Target, nuclear transport factor 2 from Kluyveromyces lactis: MSVDFSSLAQQFTEFYYNQFDSDRTQLGNLYREQSMLTFETTQLQGAKDIVEKLVSLPFQKVAHRITTLDAQPASPNGDVLVMITGDLLIDEEQNPQRFSQVFHLMPEGSSYYVYNDIFRLNYSA

Starting nanobody, numbered sequentially along the chain: QLQLVESGGGLVQAGGSMRLSCAASRNINFYFMGWHRQAPGKQRELVAKIGRAFIIYADSVKGRFTISRDNTKNTVYLQMNSLKVEDTAVYYCAAYDLDTKETYWGQGTQVTVSS

Predicted structure:
């Protein structure tokens, strides 16, 4: 089975951030009980706890802007690693925050879910 | 410009089923597609969104509604089962352009669920 992992990763990332930025309370469909999020060194497992963390973040408006996106197979089983760098525009703040994020996408039926998710703000000098 | 036309709405009894269709004026292969709804006095809310390999449902419709697409017909469907009075709303088809980041909307179709 061959998958165009670059196209998949691009479409996933757009899909994820479009949903995150519009209504992150609805992201639970993209995670499972075995999913893990590391958010700024805090580790959470399971769709419920992950979404609770994301909803708890202290902002009303956010926009993700992708600067770079890299993707490759994570294993021979069709799962995909995605690495993103970009900017977060939070509320009315003038200066965007740089971020890095890694998604590990696991196939499930005809779709994919996020098996691993690592998010880090990147501080500049 | 991409045009979206919804059809299939109407009156249905609670517990019933209804299928909405959204015909696009051109090829939808490169769009995320979705359904939103707006009940009287409320904000428009996501019902379902479908991409290439990803589908999201609002929590309130999971297990009852199914989104699908037929790219050969440039059509998106919403199968609605086990309808509740609270599903009463105008349902809008949406297309998200991956290149321009613009969202195109249909004019909406009314769904009314009677008890």
């Amino acid at each position: 089975m061959s998958v165009d992992f670059s196209s998949l990763a691009q479409q996933f990332t757009e899909f994820y951030y479009n949903q995150f930025d519009s209504d992150r309370t609805q992201l639970g469909n993209l995670y499972r009980e075995q999913s893990m999020l590391t958010f700024e060194t805090t580790q959470l497992q399971g769709a419920k706890d992950i979404v609770e963390k994301l909803v708890s973040l202290p902002f009303q408006k956010v926009a993700h802007r992708i600067t770079t996106l890299d993707a490759q197979p994570a294993s021979p089983n069709g799962d995909v690693l995605v690495m993103i760098t970009g900017d977060l525009l939070i509320d009315e703040e003038q200066n965007p925050q740089r971020f890095s994020q890694v998604f590990h996408l696991m196939p499930e039926g005809s779709s994919y879910y996020v098996y691993n998710d690592i998010f880090r703000l990147n501080y500049s000098a | 410009q991409l045009q979206l036309v919804e059809s299939g709405g109407g009156l249905v009894q609670a517990g019933g089923s209804m299928r909405l269709s959204c015909a696009a004026s051109r090829n939808i292969n490169f769009y995320f597609m979705g359904w939103h709804r707006q009940a009287p006095g409320k904000q428009r809310e996501l019902v379902a969104k479908i991409g290439r390999a990803f589908i999201i449902y609002a929590d309130s419709v999971k297990g009852r509604f199914t989104i699908s697409r037929d790219n050969t017909k440039n059509t998106v469907y919403l199968q609605m089962n086990s309808l509740k009075v609270e599903d009463t709303a105008v349902y809008y088809c949406a297309a998200y352009d991956l290149d321009t980041k613009e969202t195109y909307w249909g004019q909406g179709t009314q769904v009314t669920v009677s008890s």

All structures and effects on binding described here were computed predictions, not measurements.

## Candidate 1

The binder substitutions p.Phe32Gln, p.Gly51Val, p.Arg52Asn and p.Leu98Ser together made predicted binding much weaker. In the starting design, Phe32 in CDR1 lay against target Glu14 and Phe15, while Arg52 in CDR2 hydrogen-bonded to target Ser7. The altered binder could not be placed reliably, and no single substitution could be blamed.

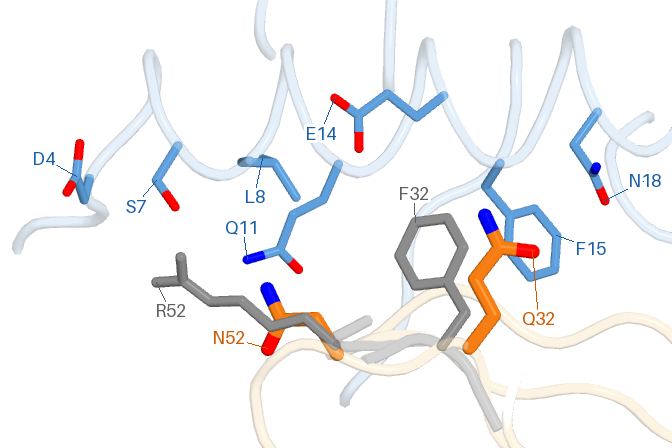
Substitutions p.Phe32Gln and p.Arg52Asn near target Ser7, Gln11, Glu14 and Phe15, with old side chains gray, new ones orange and target residues blue. The close-ups each come from a single predicted structure, whose polar contacts are dashed; the text goes by what most predictions agree on, which may be fewer bonds.

## Candidate 2

With p.Phe32Tyr alone, the modelled interface deteriorated sharply. Tyrosine adds only a hydroxyl to the ring, suggesting little room for extra size or polarity beside target Glu14 and Phe15, although no dependable binding geometry emerged to confirm this.

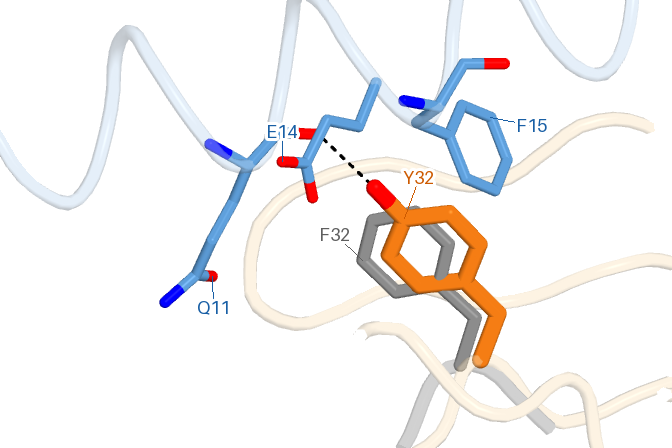
Substitution p.Phe32Tyr beside target Gln11, Glu14 and Phe15.

## Candidate 3

Combining p.Phe32Ile, p.Arg52Thr, p.Ala58Ser and p.Leu98Asn was predicted to weaken binding greatly. Binder Ala58 and Leu98 had only grazed the target, and the new contacts were uncertain. Losing the Phe32 ring was a plausible cause, but was not isolated.

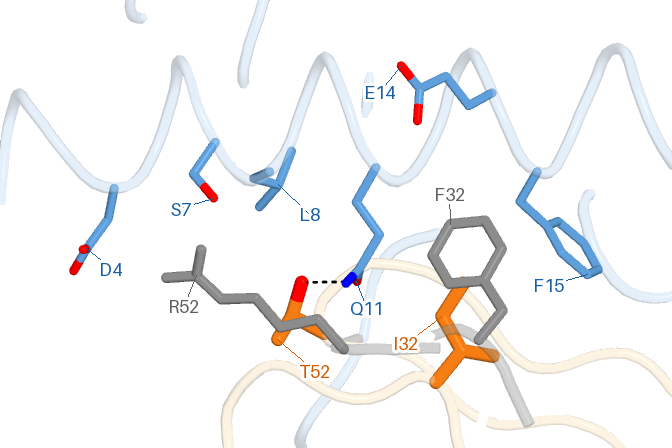
Substitutions p.Arg52Thr and p.Phe32Ile near target Ser7, Gln11, Glu14 and Phe15.

## Candidate 4

Predicted affinity was higher with p.Leu98Arg in CDR3. Whereas leucine had scarcely reached target Glu14, the longer, positively charged arginine formed a salt bridge with it and also rested against target Gln11. This charge pairing probably explained the gain, and the candidate became the best design so far.

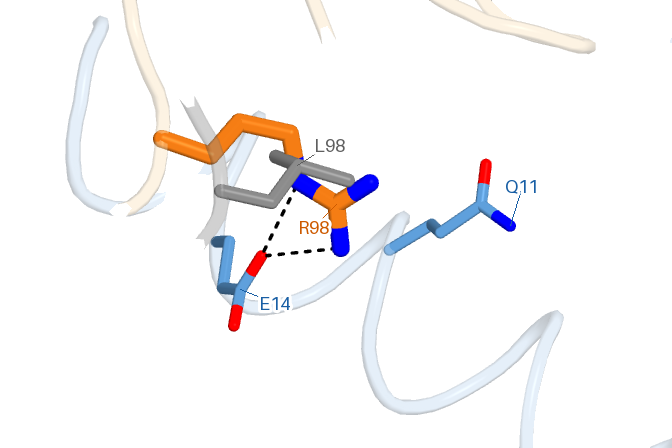
Substitution p.Leu98Arg with target Gln11 and Glu14.

## Candidate 5

Adding p.Ile56Met in CDR2 was expected to hurt binding. Methionine retained the contacts with target Phe15, Gln19 and Leu30 but lost those with Gln26 and Asn29. Branched isoleucine appeared to fit this helical surface better in this background, and it was kept.

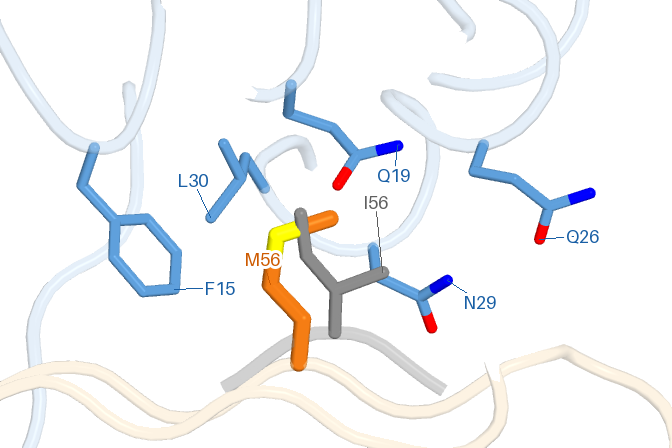
Substitution p.Ile56Met among target Phe15, Gln19, Gln26, Asn29 and Leu30.

## Candidate 6

The substitution p.Phe32His gave far lower predicted affinity. The binder's placement became uncertain; histidine's smaller, more polar ring was presumably a poor replacement for phenylalanine against target Phe15.

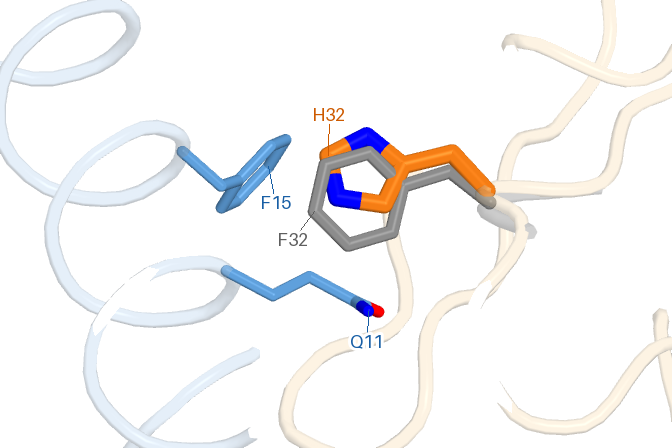
Substitution p.Phe32His near target Gln11 and Phe15, with the old binder superimposed on the new pose.

## Candidate 7

With p.Tyr31Ala, p.Gly51Ala, p.Ala53Lys and p.Ile56Met together, the modelled interface improved. In CDR1, Ala31 lightly touched target Glu14, whereas tyrosine had made no consistent contact. In CDR2, the added methyl of Ala51 settled against target Phe15. Lys53 kept a backbone hydrogen bond to target Ser111, added one to Gln11, and lay along Leu8 and Tyr112. Met56 again gave up target Gln26 and Asn29. Their contributions could not be separated here, and all four were carried into the best design so far.

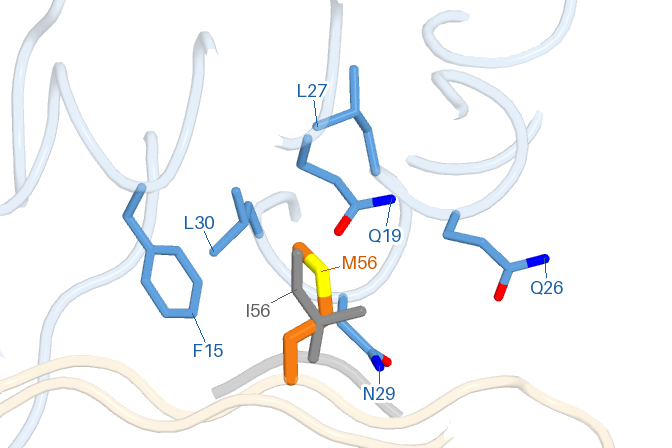
Substitution p.Ile56Met with target Phe15, Gln19, Gln26, Asn29 and Leu30.

## Candidate 8

The reversions p.Ala51Gly, p.Lys53Ala, p.Met56Ile and p.Arg98Leu left predicted binding about the same and were not adopted. The salt bridge to target Glu14 disappeared, but Ile56 recovered target Gln26 and Asn29, and binder Arg52 hydrogen-bonded to target Ser7, perhaps compensating. This candidate differed from the start only by p.Tyr31Ala, pointing to a benefit from alanine that its sparse contacts did not explain.

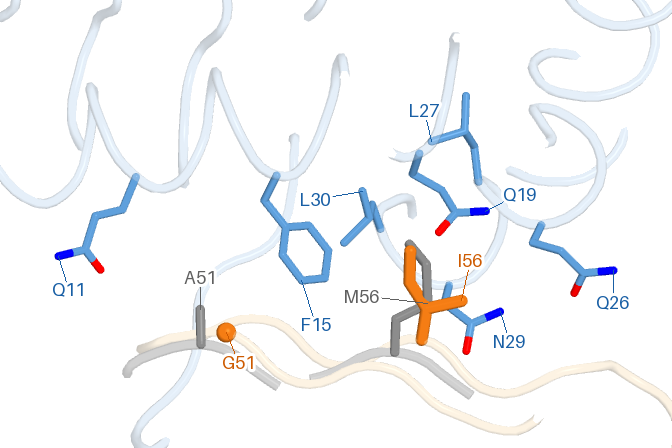
Substitutions p.Met56Ile and p.Ala51Gly near target Gln11, Phe15, Gln19, Gln26 and Asn29.

## Candidate 9

Predicted binding was weaker after p.Ala31Asn. The light contact with target Glu14 vanished, as did the hydrogen bonds from binder Lys49 to the target Phe15 backbone and from binder Lys53 to target Gln11. Although other contacts formed, the larger, polar side chain may have shifted the binder unfavorably.

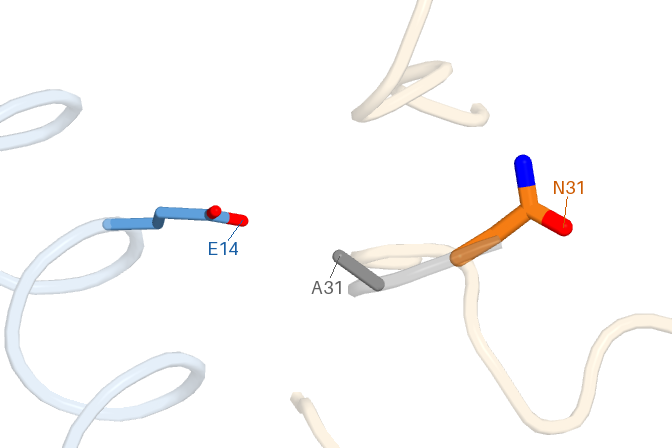
Substitution p.Ala31Asn beside target Glu14.

## Candidate 10

In CDR3, p.Tyr96Asn left predicted affinity essentially unchanged. Both side chains merely brushed target Asn18, consistent with a peripheral position that did not need an aromatic ring. Tyrosine was retained.

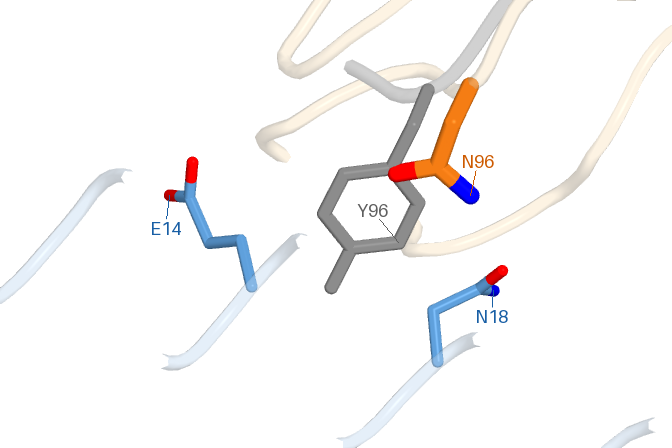
Substitution p.Tyr96Asn near target Glu14 and Asn18.

## Candidate 11

The CDR2 substitution p.Lys49Trp was predicted to weaken binding. Lysine had hydrogen-bonded to target Asn18, Gln19 and the backbone of Phe15. Tryptophan still leaned on Phe15 but made none of these bonds, probably because a bulky, rigid indole could not replace a flexible chain ending in an amino group.

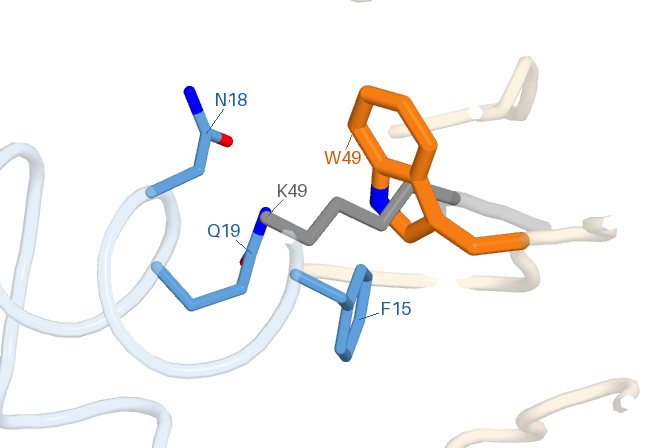
Substitution p.Lys49Trp with target Phe15, Asn18 and Gln19.

## Candidate 12

When p.Asn29Asp was combined with p.Ala51Gly, p.Lys53Ala and p.Met56Ile, the modelled interface deteriorated. Gly51 offered little to target Phe15, Ala53 no longer reached target Leu8 or Gln11, and binder Phe54 also lost Leu8. However, the same reversions had been tolerated in candidate 8, which carried Leu98. That cast suspicion on binder Asp29 in CDR1, although this position had no stable target contact before or after to explain an effect.

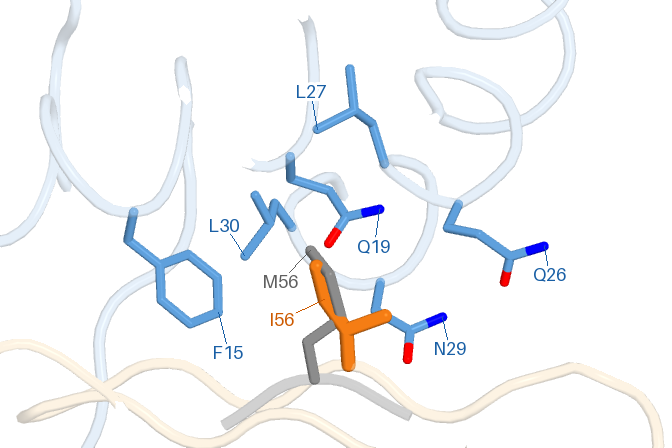
Substitution p.Met56Ile among target Phe15, Gln19, Gln26, Asn29 and Leu30.

## Candidate 13

The substitution p.Ile55Val in CDR2 was expected neither to help nor to hurt, and was not kept. Both residues only skimmed target Phe15, so removing one carbon probably cost little.

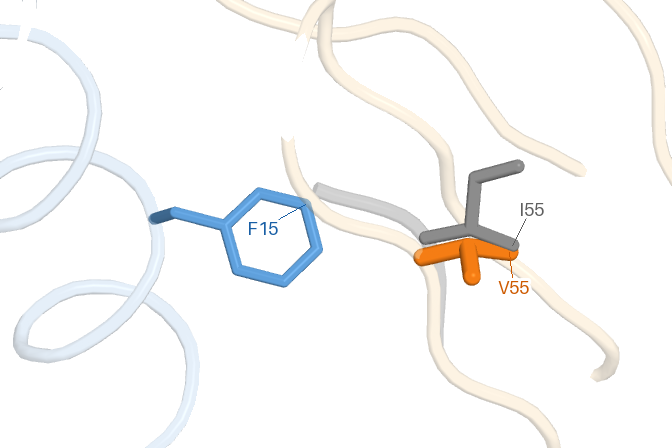
Substitution p.Ile55Val beside target Phe15.

## Candidate 14

Predicted affinity was much lower with p.Phe32Asn. Phenylalanine had covered target Glu14, Phe15 and Asn18, whereas small, polar asparagine yielded no trustworthy arrangement of the complex. The dependence on this ring apparently persisted in the improved background.

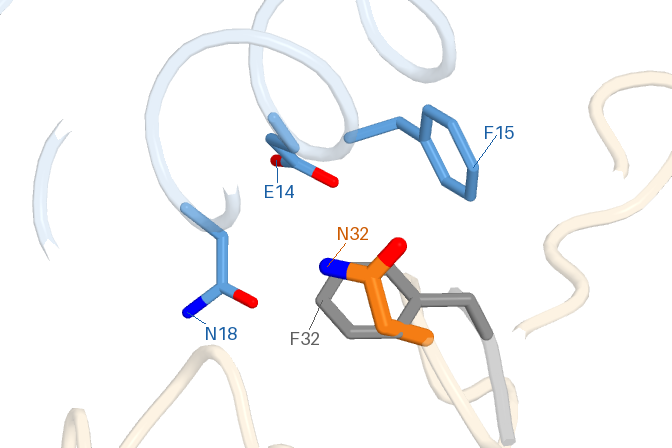
Substitution p.Phe32Asn near target Glu14, Phe15 and Asn18.

## Candidate 15

On its own, p.Met56Ile made no appreciable difference to predicted binding. Isoleucine regained target Gln26 and Asn29, while binder Lys53 lost its backbone hydrogen bond to target Gln11. Methionine stayed, but was therefore unlikely to have driven the gain in candidate 7.

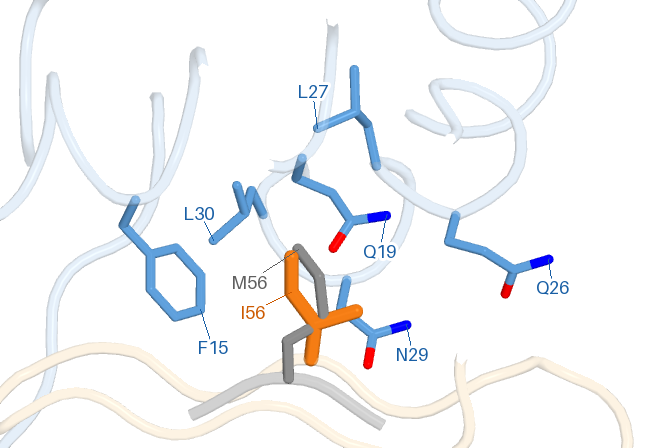
Substitution p.Met56Ile with target Phe15, Gln19, Gln26, Asn29 and Leu30.

## Candidate 16

The charge reversal p.Arg52Glu in CDR2 made predicted binding stronger and was retained. Arginine had made only glancing contact with target Gln11 in the best design so far, whereas Glu52 formed a backbone hydrogen bond to it. Binder Ala31 and Ala51 also closed on target Glu14 and Gln11, respectively. No new salt bridge appeared, so better seating of the loops may have mattered more than direct charge pairing.

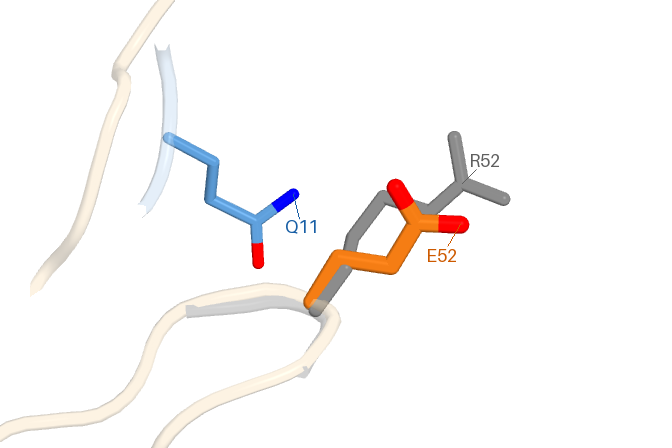
Substitution p.Arg52Glu beside target Gln11.

## Final design and target preferences

Candidate 16 was the best overall, with far stronger predicted binding than the start. It carried p.Tyr31Ala, p.Gly51Ala, p.Arg52Glu, p.Ala53Lys, p.Ile56Met and p.Leu98Arg.

Final sequence: QLQLVESGGGLVQAGGSMRLSCAASRNINFAFMGWHRQAPGKQRELVAKIAEKFIMYADSVKGRFTISRDNTKNTVYLQMNSLKVEDTAVYYCAAYDRDTKETYWGQGTQVTVSS

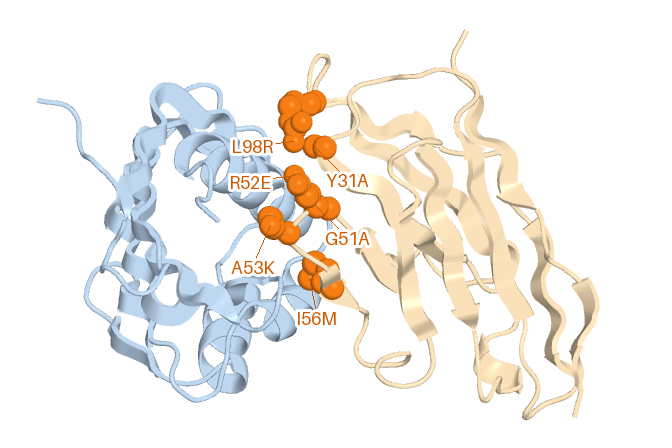
The final complex, with the target pale blue, the binder pale orange and side chains that differ from the start as orange spheres.

The predictions favored a hydrophobic cluster around target Phe15, built from binder Phe32, Phe54 and residue 56. Phe54, never varied, also contacted target Leu8, Gln11, Phe12 and Tyr112. At binder position 56, isoleucine matched or outperformed methionine, depending on the background.

Around this cluster, they favored polar partners: binder Lys49 for target Asn18 and Gln19, and binder Arg98 for target Glu14, although leucine sufficed in one combination. A small alanine suited binder position 31, and glutamate was preferred to arginine at 52. Binder Ala51 and Lys53 added contacts without a separately demonstrated benefit, while positions 55 and 96 tolerated the smaller residues tried.

The predictions argued most strongly against replacing binder Phe32, even with tyrosine or histidine. They also disfavored tryptophan at binder position 49, asparagine at 31 and, less certainly, aspartate at 29.